# Editing a minibinder against a bacterial pyrophosphokinase

The target was 2-amino-4-hydroxy-6-hydroxymethyldihydropteridine pyrophosphokinase, a folate biosynthesis enzyme, from a Gammaproteobacteria bacterium. The site spanned two helices and a loop, with hydrophobic side chains bordered by polar ones.

Target sequence: MNYTPLSQKAFLSIGSNIDAKTNINKVKLILDSYFDVTYSSIIQTSAEGFKGKDFLNLVCFFDTQLSPNELTLLLKKIEKSMGRTISQKGMSDRIIDLDLILYGDLIQNRDGIEVPSSDITKYKFVLEPLVEIAGDYIHPETNKTFTQSLSDLKIKP

Starting 64-residue minibinder: EESEEEEYLELLKEAMPILSELLEWAKEQGNEELAGRLEGSLGNIKAQYEEAKAEIERRREERQ

Predicted starting complex, target first:
């Protein structure tokens, strides 16, 4: 039986620390070819307190009819295709991280899918860009908007 | 500038084999709807590549 699934709003966290600008631009081209994507600004995390390389991070959202499983498999395949083909055990000098962090109102933490991702409330480099592009969106577990969640973090002087 | 346009052309060129690999993967999964979307995406990227390439070549000819 084939039903057209209802469109759901999916949010991704995107990160890179190897040739990061180029790899982020490349993954944007790939994602834009499938989805109508809204991206945040890119956040740079300094490498001075961390050896070597700057991390670049951003978030995005789009509507999709892919199930959470189908979307996660697609994201993992994109990561693998952008990496070196030599070995999953070896090193790659091209790295992109694509994480599904929200999928509609789904609450799940099993089978390699954690939505809502705990990263949303752990890291300012995730929450701040979410506020930028979707500040009024309500986190399905906390029932707070992203803007409210960020305010709660910043109350501590 | 022309270097930014050539960087964009190179990004399109690098994305095409990635999309081709994703398309073949979707076919192997038996997901016809995803494969159809990926095939359309690959076509769009190819068209963008040819358009950007032609624009760069036209500008070079106009400068001669």

Binder helix 1 ran from target K26, L29 and I30 across to L73, L74, K77 and I78, while helix 2 lay against target S33, Y34 and Q65. All structures and outcomes here were computed, not measured. Each mutant was made from the best design so far, called the parent sequence.

## Mutant 1: R37E

R37E improved predicted binding and was carried forward. On binder helix 2, the arginine had hydrogen-bonded to target Q65. The glutamate instead lay against target Y34 and hydrogen-bonded to it, so engaging the tyrosine may have been worth more than reaching the loop.

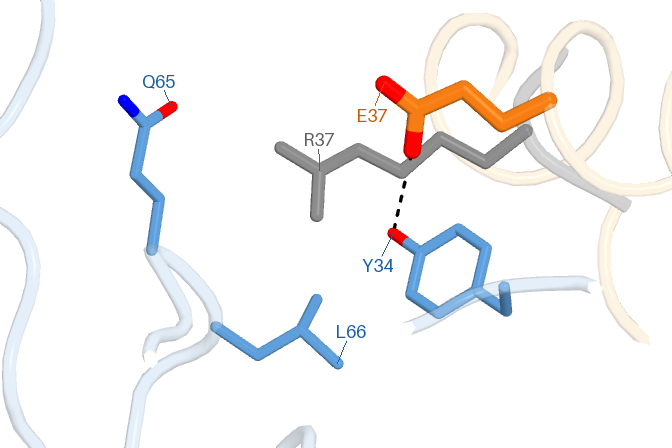
R37E beside target Y34, Q65 and L66, with the old side chain gray, the new one orange and target residues blue. Here and below, any dashes link polar atoms that lie close in one sampled model; some don't hold up in repeat predictions, and the text doesn't count them.

## Mutant 2: W25R

The W25R mutant scored far below the parent sequence. The tryptophan on helix 1 had covered target L73, L74 and K77, and without it the binder could not be placed reliably. Arginine probably offered the leucines too little nonpolar surface while bringing positive charge near the lysine.

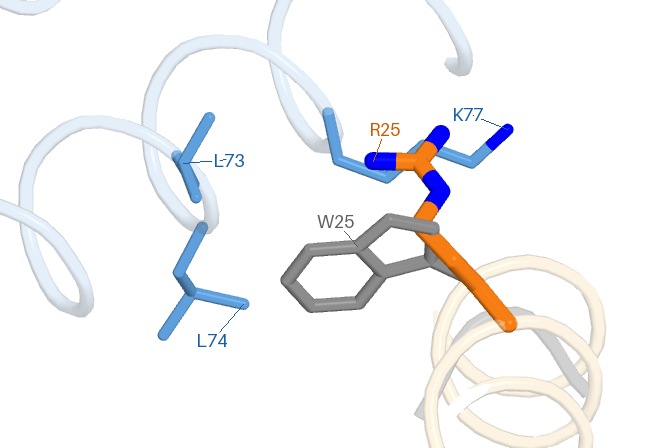
W25R overlaid on the parent pose, with target L73, L74 and K77.

## Mutant 3: E2L and Y8R

Together, E2L and Y8R were predicted to be beneficial, and both joined the parent sequence. On helix 1, Y8 had rested on target L29, whereas R8 made no lasting contact, nor did either residue at position 2. The contacts did not explain the gain.

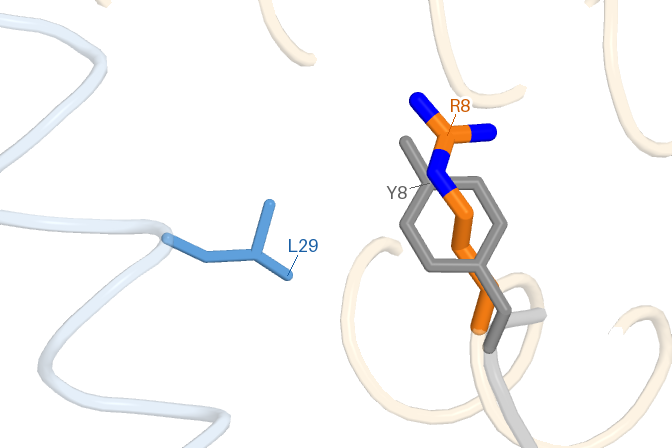
Y8R near target L29.

## Mutant 4: E21D

E21D left predicted binding essentially unchanged and was not kept. On helix 1, E21 had lain along target K77, forming a salt bridge with it and a hydrogen bond to S81. The shorter aspartate paired with target R84 instead, perhaps compensating for those losses.

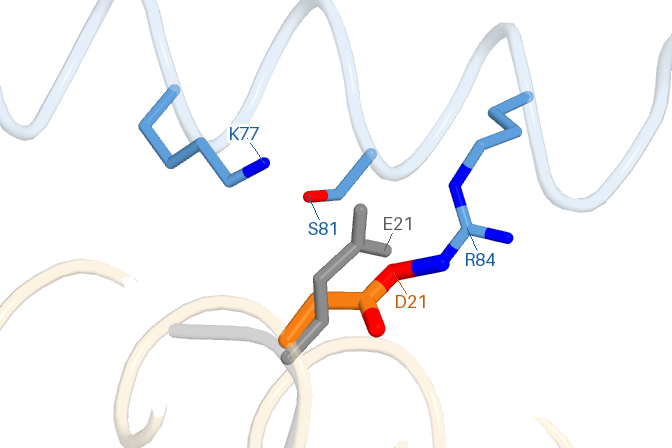
E21D among target K77, S81 and R84.

## Mutant 5: L11F

Predicted binding was much weaker with L11F. The helix 1 leucine had fitted against target N25, K26 and L29, and the mutant yielded no trustworthy complex. A rigid aromatic ring may have been too bulky there.

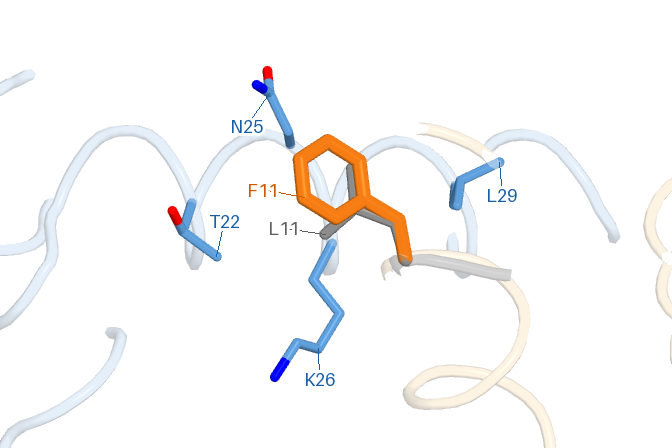
L11F superimposed on the parent pose, with target T22, N25, K26 and L29.

## Mutant 6: L12V, S20G and E39Q

The combination of L12V, S20G and E39Q was computed to be unfavorable. The shorter V12 only grazed target L29, which leucine had covered. Binder E21 also lost target K77, and binder I45 lost target S33. Positions 20 and 39 had no persistent contacts before or after, though glycine could have loosened helix 1.

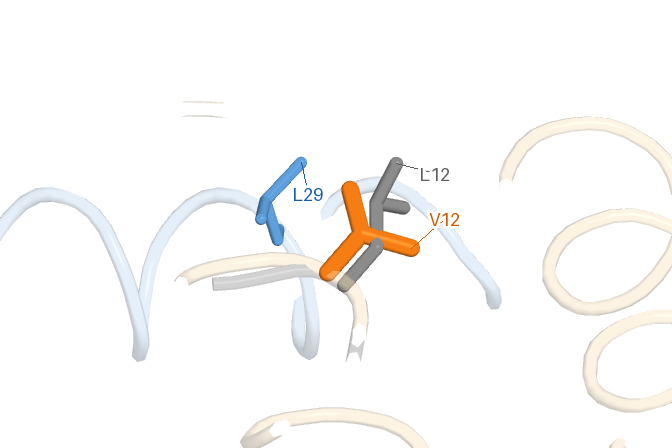
L12V next to target L29.

## Mutant 7: L11V, A15E and L19R

With L11V, A15E and L19R, predicted binding was greatly reduced. No reliable binding mode emerged. Binder A15 and L19 had both brushed target I30, so charges beside this hydrophobic residue may have been costly. Shortening L11, which had met target N25, K26 and L29, could also have contributed.

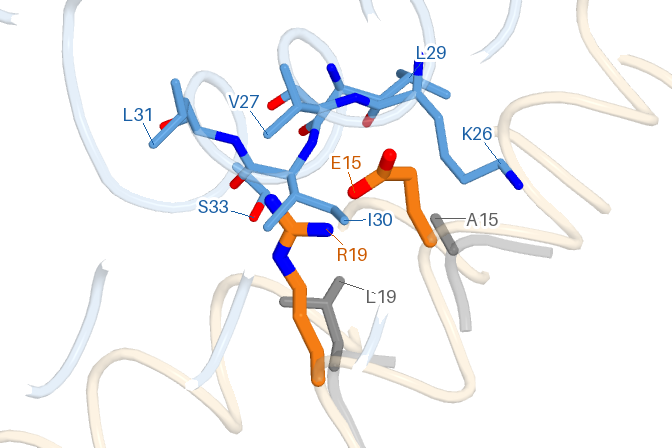
L19R and A15E on the parent pose, with target K26, V27, L29, I30, L31 and S33.

## Mutant 8: L11M and E14K

L11M with E14K was predicted to be strongly deleterious. The binder's position became uncertain. Its E14 had formed a salt bridge with target K26, and lysine presumably turned attraction into repulsion, although the effect of methionine at neighboring position 11 could not be separated.

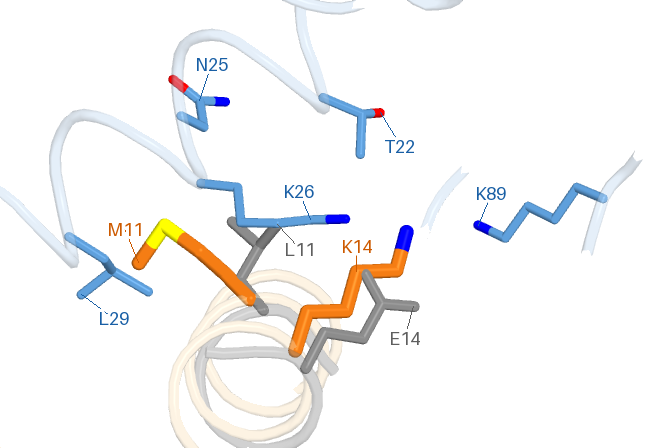
L11M and E14K on the parent pose, with target T22, N25, K26, L29 and K89.

## Mutant 9: W25K, E33D and L38I

The mutant carrying W25K, E33D and L38I scored far below the parent sequence. It had no dependable docking. On helix 2, E33 had made no stable contact and L38 had only skimmed target Y34, making the loss of tryptophan over target L73, L74 and K77 the likeliest cause.

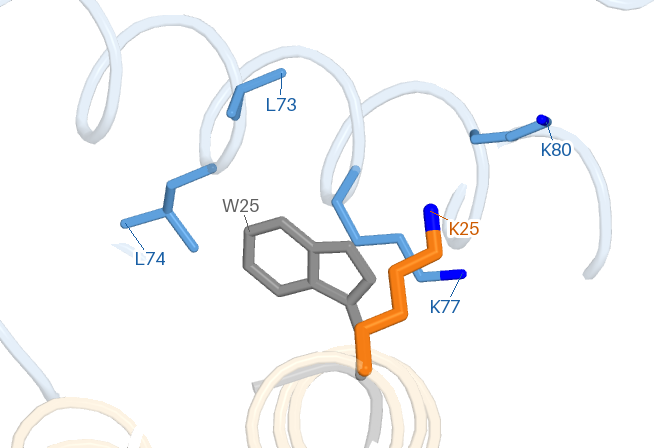
W25K overlaid on the parent pose, with target L73, L74, K77 and K80.

## Mutant 10: L19I and S41Q

Pairing L19I with S41Q made predicted binding much weaker. No convincing complex remained. The small S41 on helix 2 had hydrogen-bonded to the backbone of target S33, where glutamine may not have fitted. Branching at binder position 19, near target I30 and S33, was another possible cause.

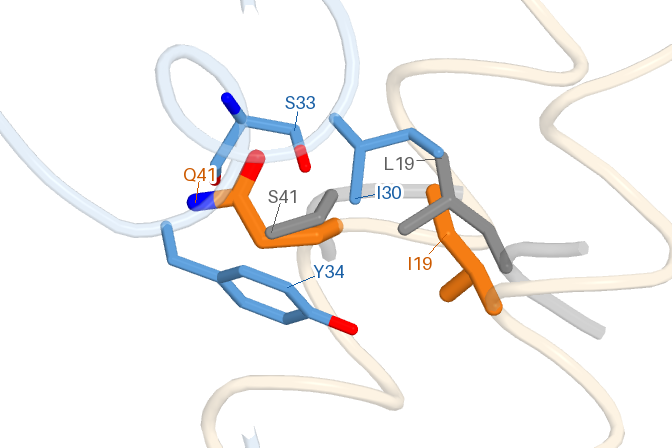
S41Q and L19I beside target I30, S33 and Y34.

## Mutant 11: E21D, L34M and G43E

The set of E21D, L34M and G43E scored above the parent sequence, and all three were carried forward. D21 retained the salt bridge to target K77 and the hydrogen bond to S81. On helix 2, M34 kept leucine's contact with target Y34 and also reached L66, while position 43 stayed off the interface.

Elsewhere, binder L38 settled against target Y34, and binder L22 lost target L74. Since E21D alone had been neutral, the longer, flexible methionine was a plausible contributor, but no mutant isolated it.

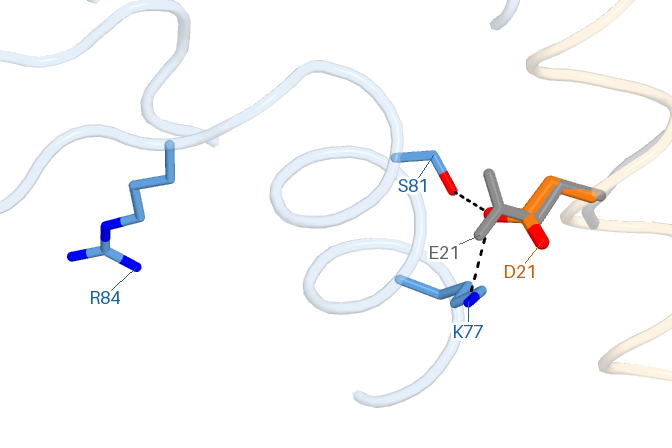
E21D with target K77, S81 and R84.

## Mutant 12: A15R

A15R was computed to be highly unfavorable. The alanine had lightly touched target I30. The mutant docked differently, with arginine against target P5 and Q65 and salt-bridged to E70. The original interface probably had no room for a long, charged side chain here.

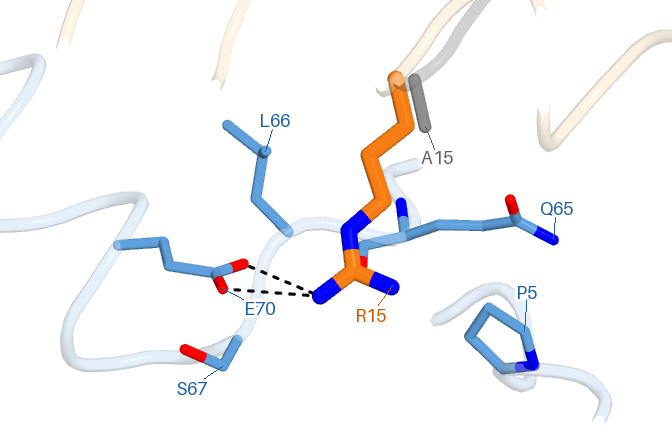
A15R with target P5, Q65, L66, S67 and E70, the parent binder overlaid on the new pose.

## Mutant 13: L11E and E14D

L11E plus E14D was predicted to be neutral, so the parent sequence stood. E11 kept leucine's contact with target K26 and added packing and a hydrogen bond to N25. D14 preserved the salt bridge to K26, though binder I18 lost touch with that lysine. These polar target residues apparently accommodated acids at both positions.

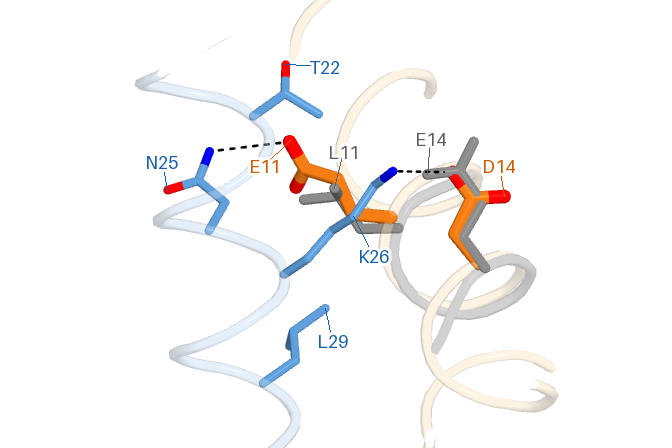
L11E and E14D near target T22, N25, K26 and L29.

## Mutant 14: E7D, L11E and I45V

Predicted binding was sharply reduced by E7D, L11E and I45V. The binder adopted another pose, where E11 hydrogen-bonded to target S7 but sat near the like charge of D63. V45 lacked isoleucine's contact with target S33, and binder position 7 remained unengaged. Because L11E had been tolerated alongside E14D, trimming I45 was a reasonable but unproven explanation.

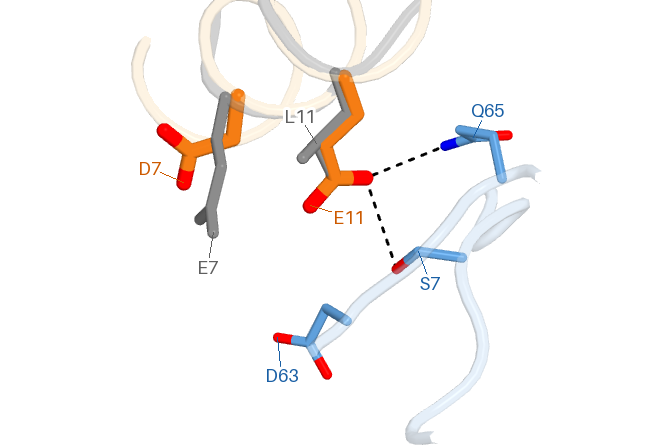
L11E and E7D with target S7, D63 and Q65, the parent binder overlaid on the new pose.

## Mutant 15: L19D and D21P

L19D and D21P together scored far below the parent sequence. The binder found no reliable placement. Proline removed the carboxylate that had engaged target K77 and S81 and probably disrupted helix 1, while D19 would have brought a charge near target I30.

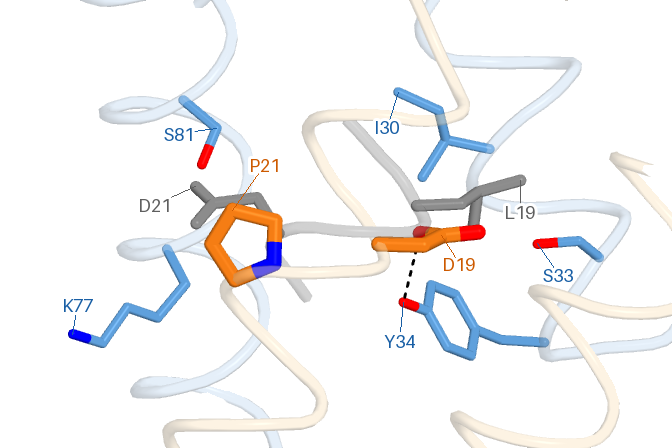
D21P and L19D with target I30, S33, Y34, K77 and S81.

## Mutant 16: W25L and M34S

Combining W25L with M34S was predicted to be severely deleterious. Of tryptophan's target partners, L25 kept only a faint contact with L73. S34 still met target L66 and hydrogen-bonded to E70, but lost Y34. The binder shifted, gaining contacts through L11, A15 and I18 while L12 and E14 left target L29 and K26. Hydrophobicity alone may not have sufficed at position 25, though either edit could have been responsible.

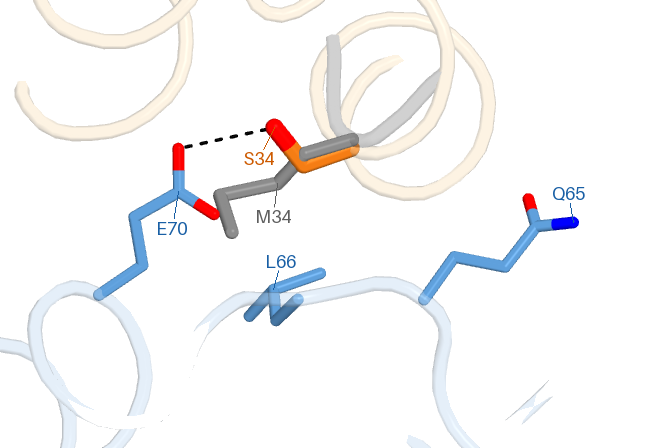
M34S with target Q65, L66 and E70, the parent binder overlaid on the new pose.

## Mutant 17: L12M, E14K and S41H

Predicted binding was far weaker after L12M, E14K and S41H. M12 left target L29, K14 lacked the salt bridge to target K26, and H41 touched target S33 without serine's backbone hydrogen bond. The pose shifted, and binder N31, L38 and I45 also lost contacts. Each edit removed an interaction, so none could be singled out.

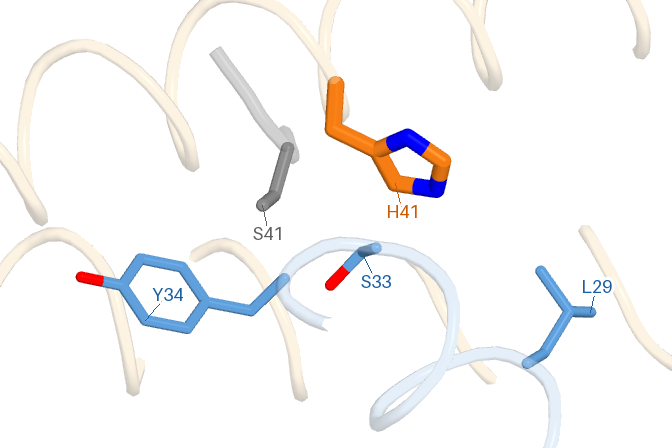
S41H beside target L29, S33 and Y34.

## Mutant 18: E7F and L11F

E7F with L11F was computed to be very unfavorable. No credible bound arrangement was found. Binder E7 had lacked a regular partner, whereas L11 had leaned on target K26. As in mutant 5, the ring at position 11 was probably a poor fit.

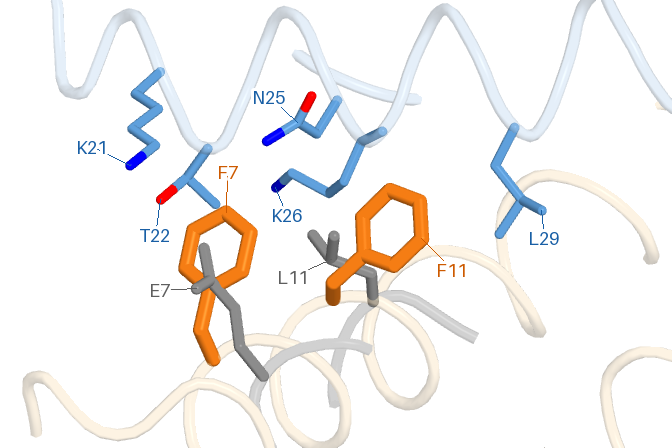
L11F and E7F on the parent pose, with target K21, T22, N25, K26 and L29.

## Final design: E2L, Y8R, E21D, L34M, R37E and G43E

Mutant 11 was the best overall. It scored far above the starting design, and its interface was predicted with confidence.

Final sequence: ELSEEEERLELLKEAMPILSDLLEWAKEQGNEEMAGELEGSLENIKAQYEEAKAEIERRREERQ

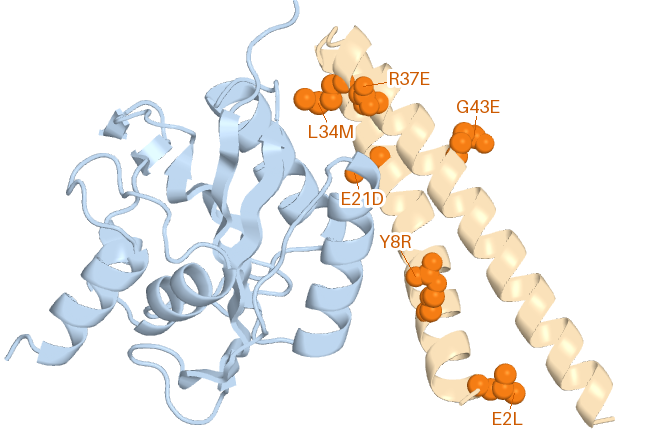
The final complex, with the target pale blue, the binder pale orange and side chains that differ from the start as orange spheres.

## What the predictions favored

On binder helix 1, the predictions favored a hydrophobic face: L12 on target L29, I18 on I30 and M82, L22 on I78, and a broad tryptophan at 25 over L73, L74 and K77. Acids at binder positions 14 and 21 paired with target K26 and K77, and either glutamate or aspartate could serve. Position 11 accepted leucine, or glutamate alongside D14.

On helix 2, the favored design gathered M34, E37 and L38 around target Y34, with a small hydrogen-bonding serine at 41 and isoleucine at 45 against target S33. In the binder's loop, N31 hydrogen-bonded to target E70.

Single edits argued against phenylalanine at binder position 11 and arginine at 15 or 25. Combined edits argued, less directly, against other replacements of W25, lysine at 14, charge at 19, proline at 21, larger residues at 41 and shorter ones at 12, 34 or 45.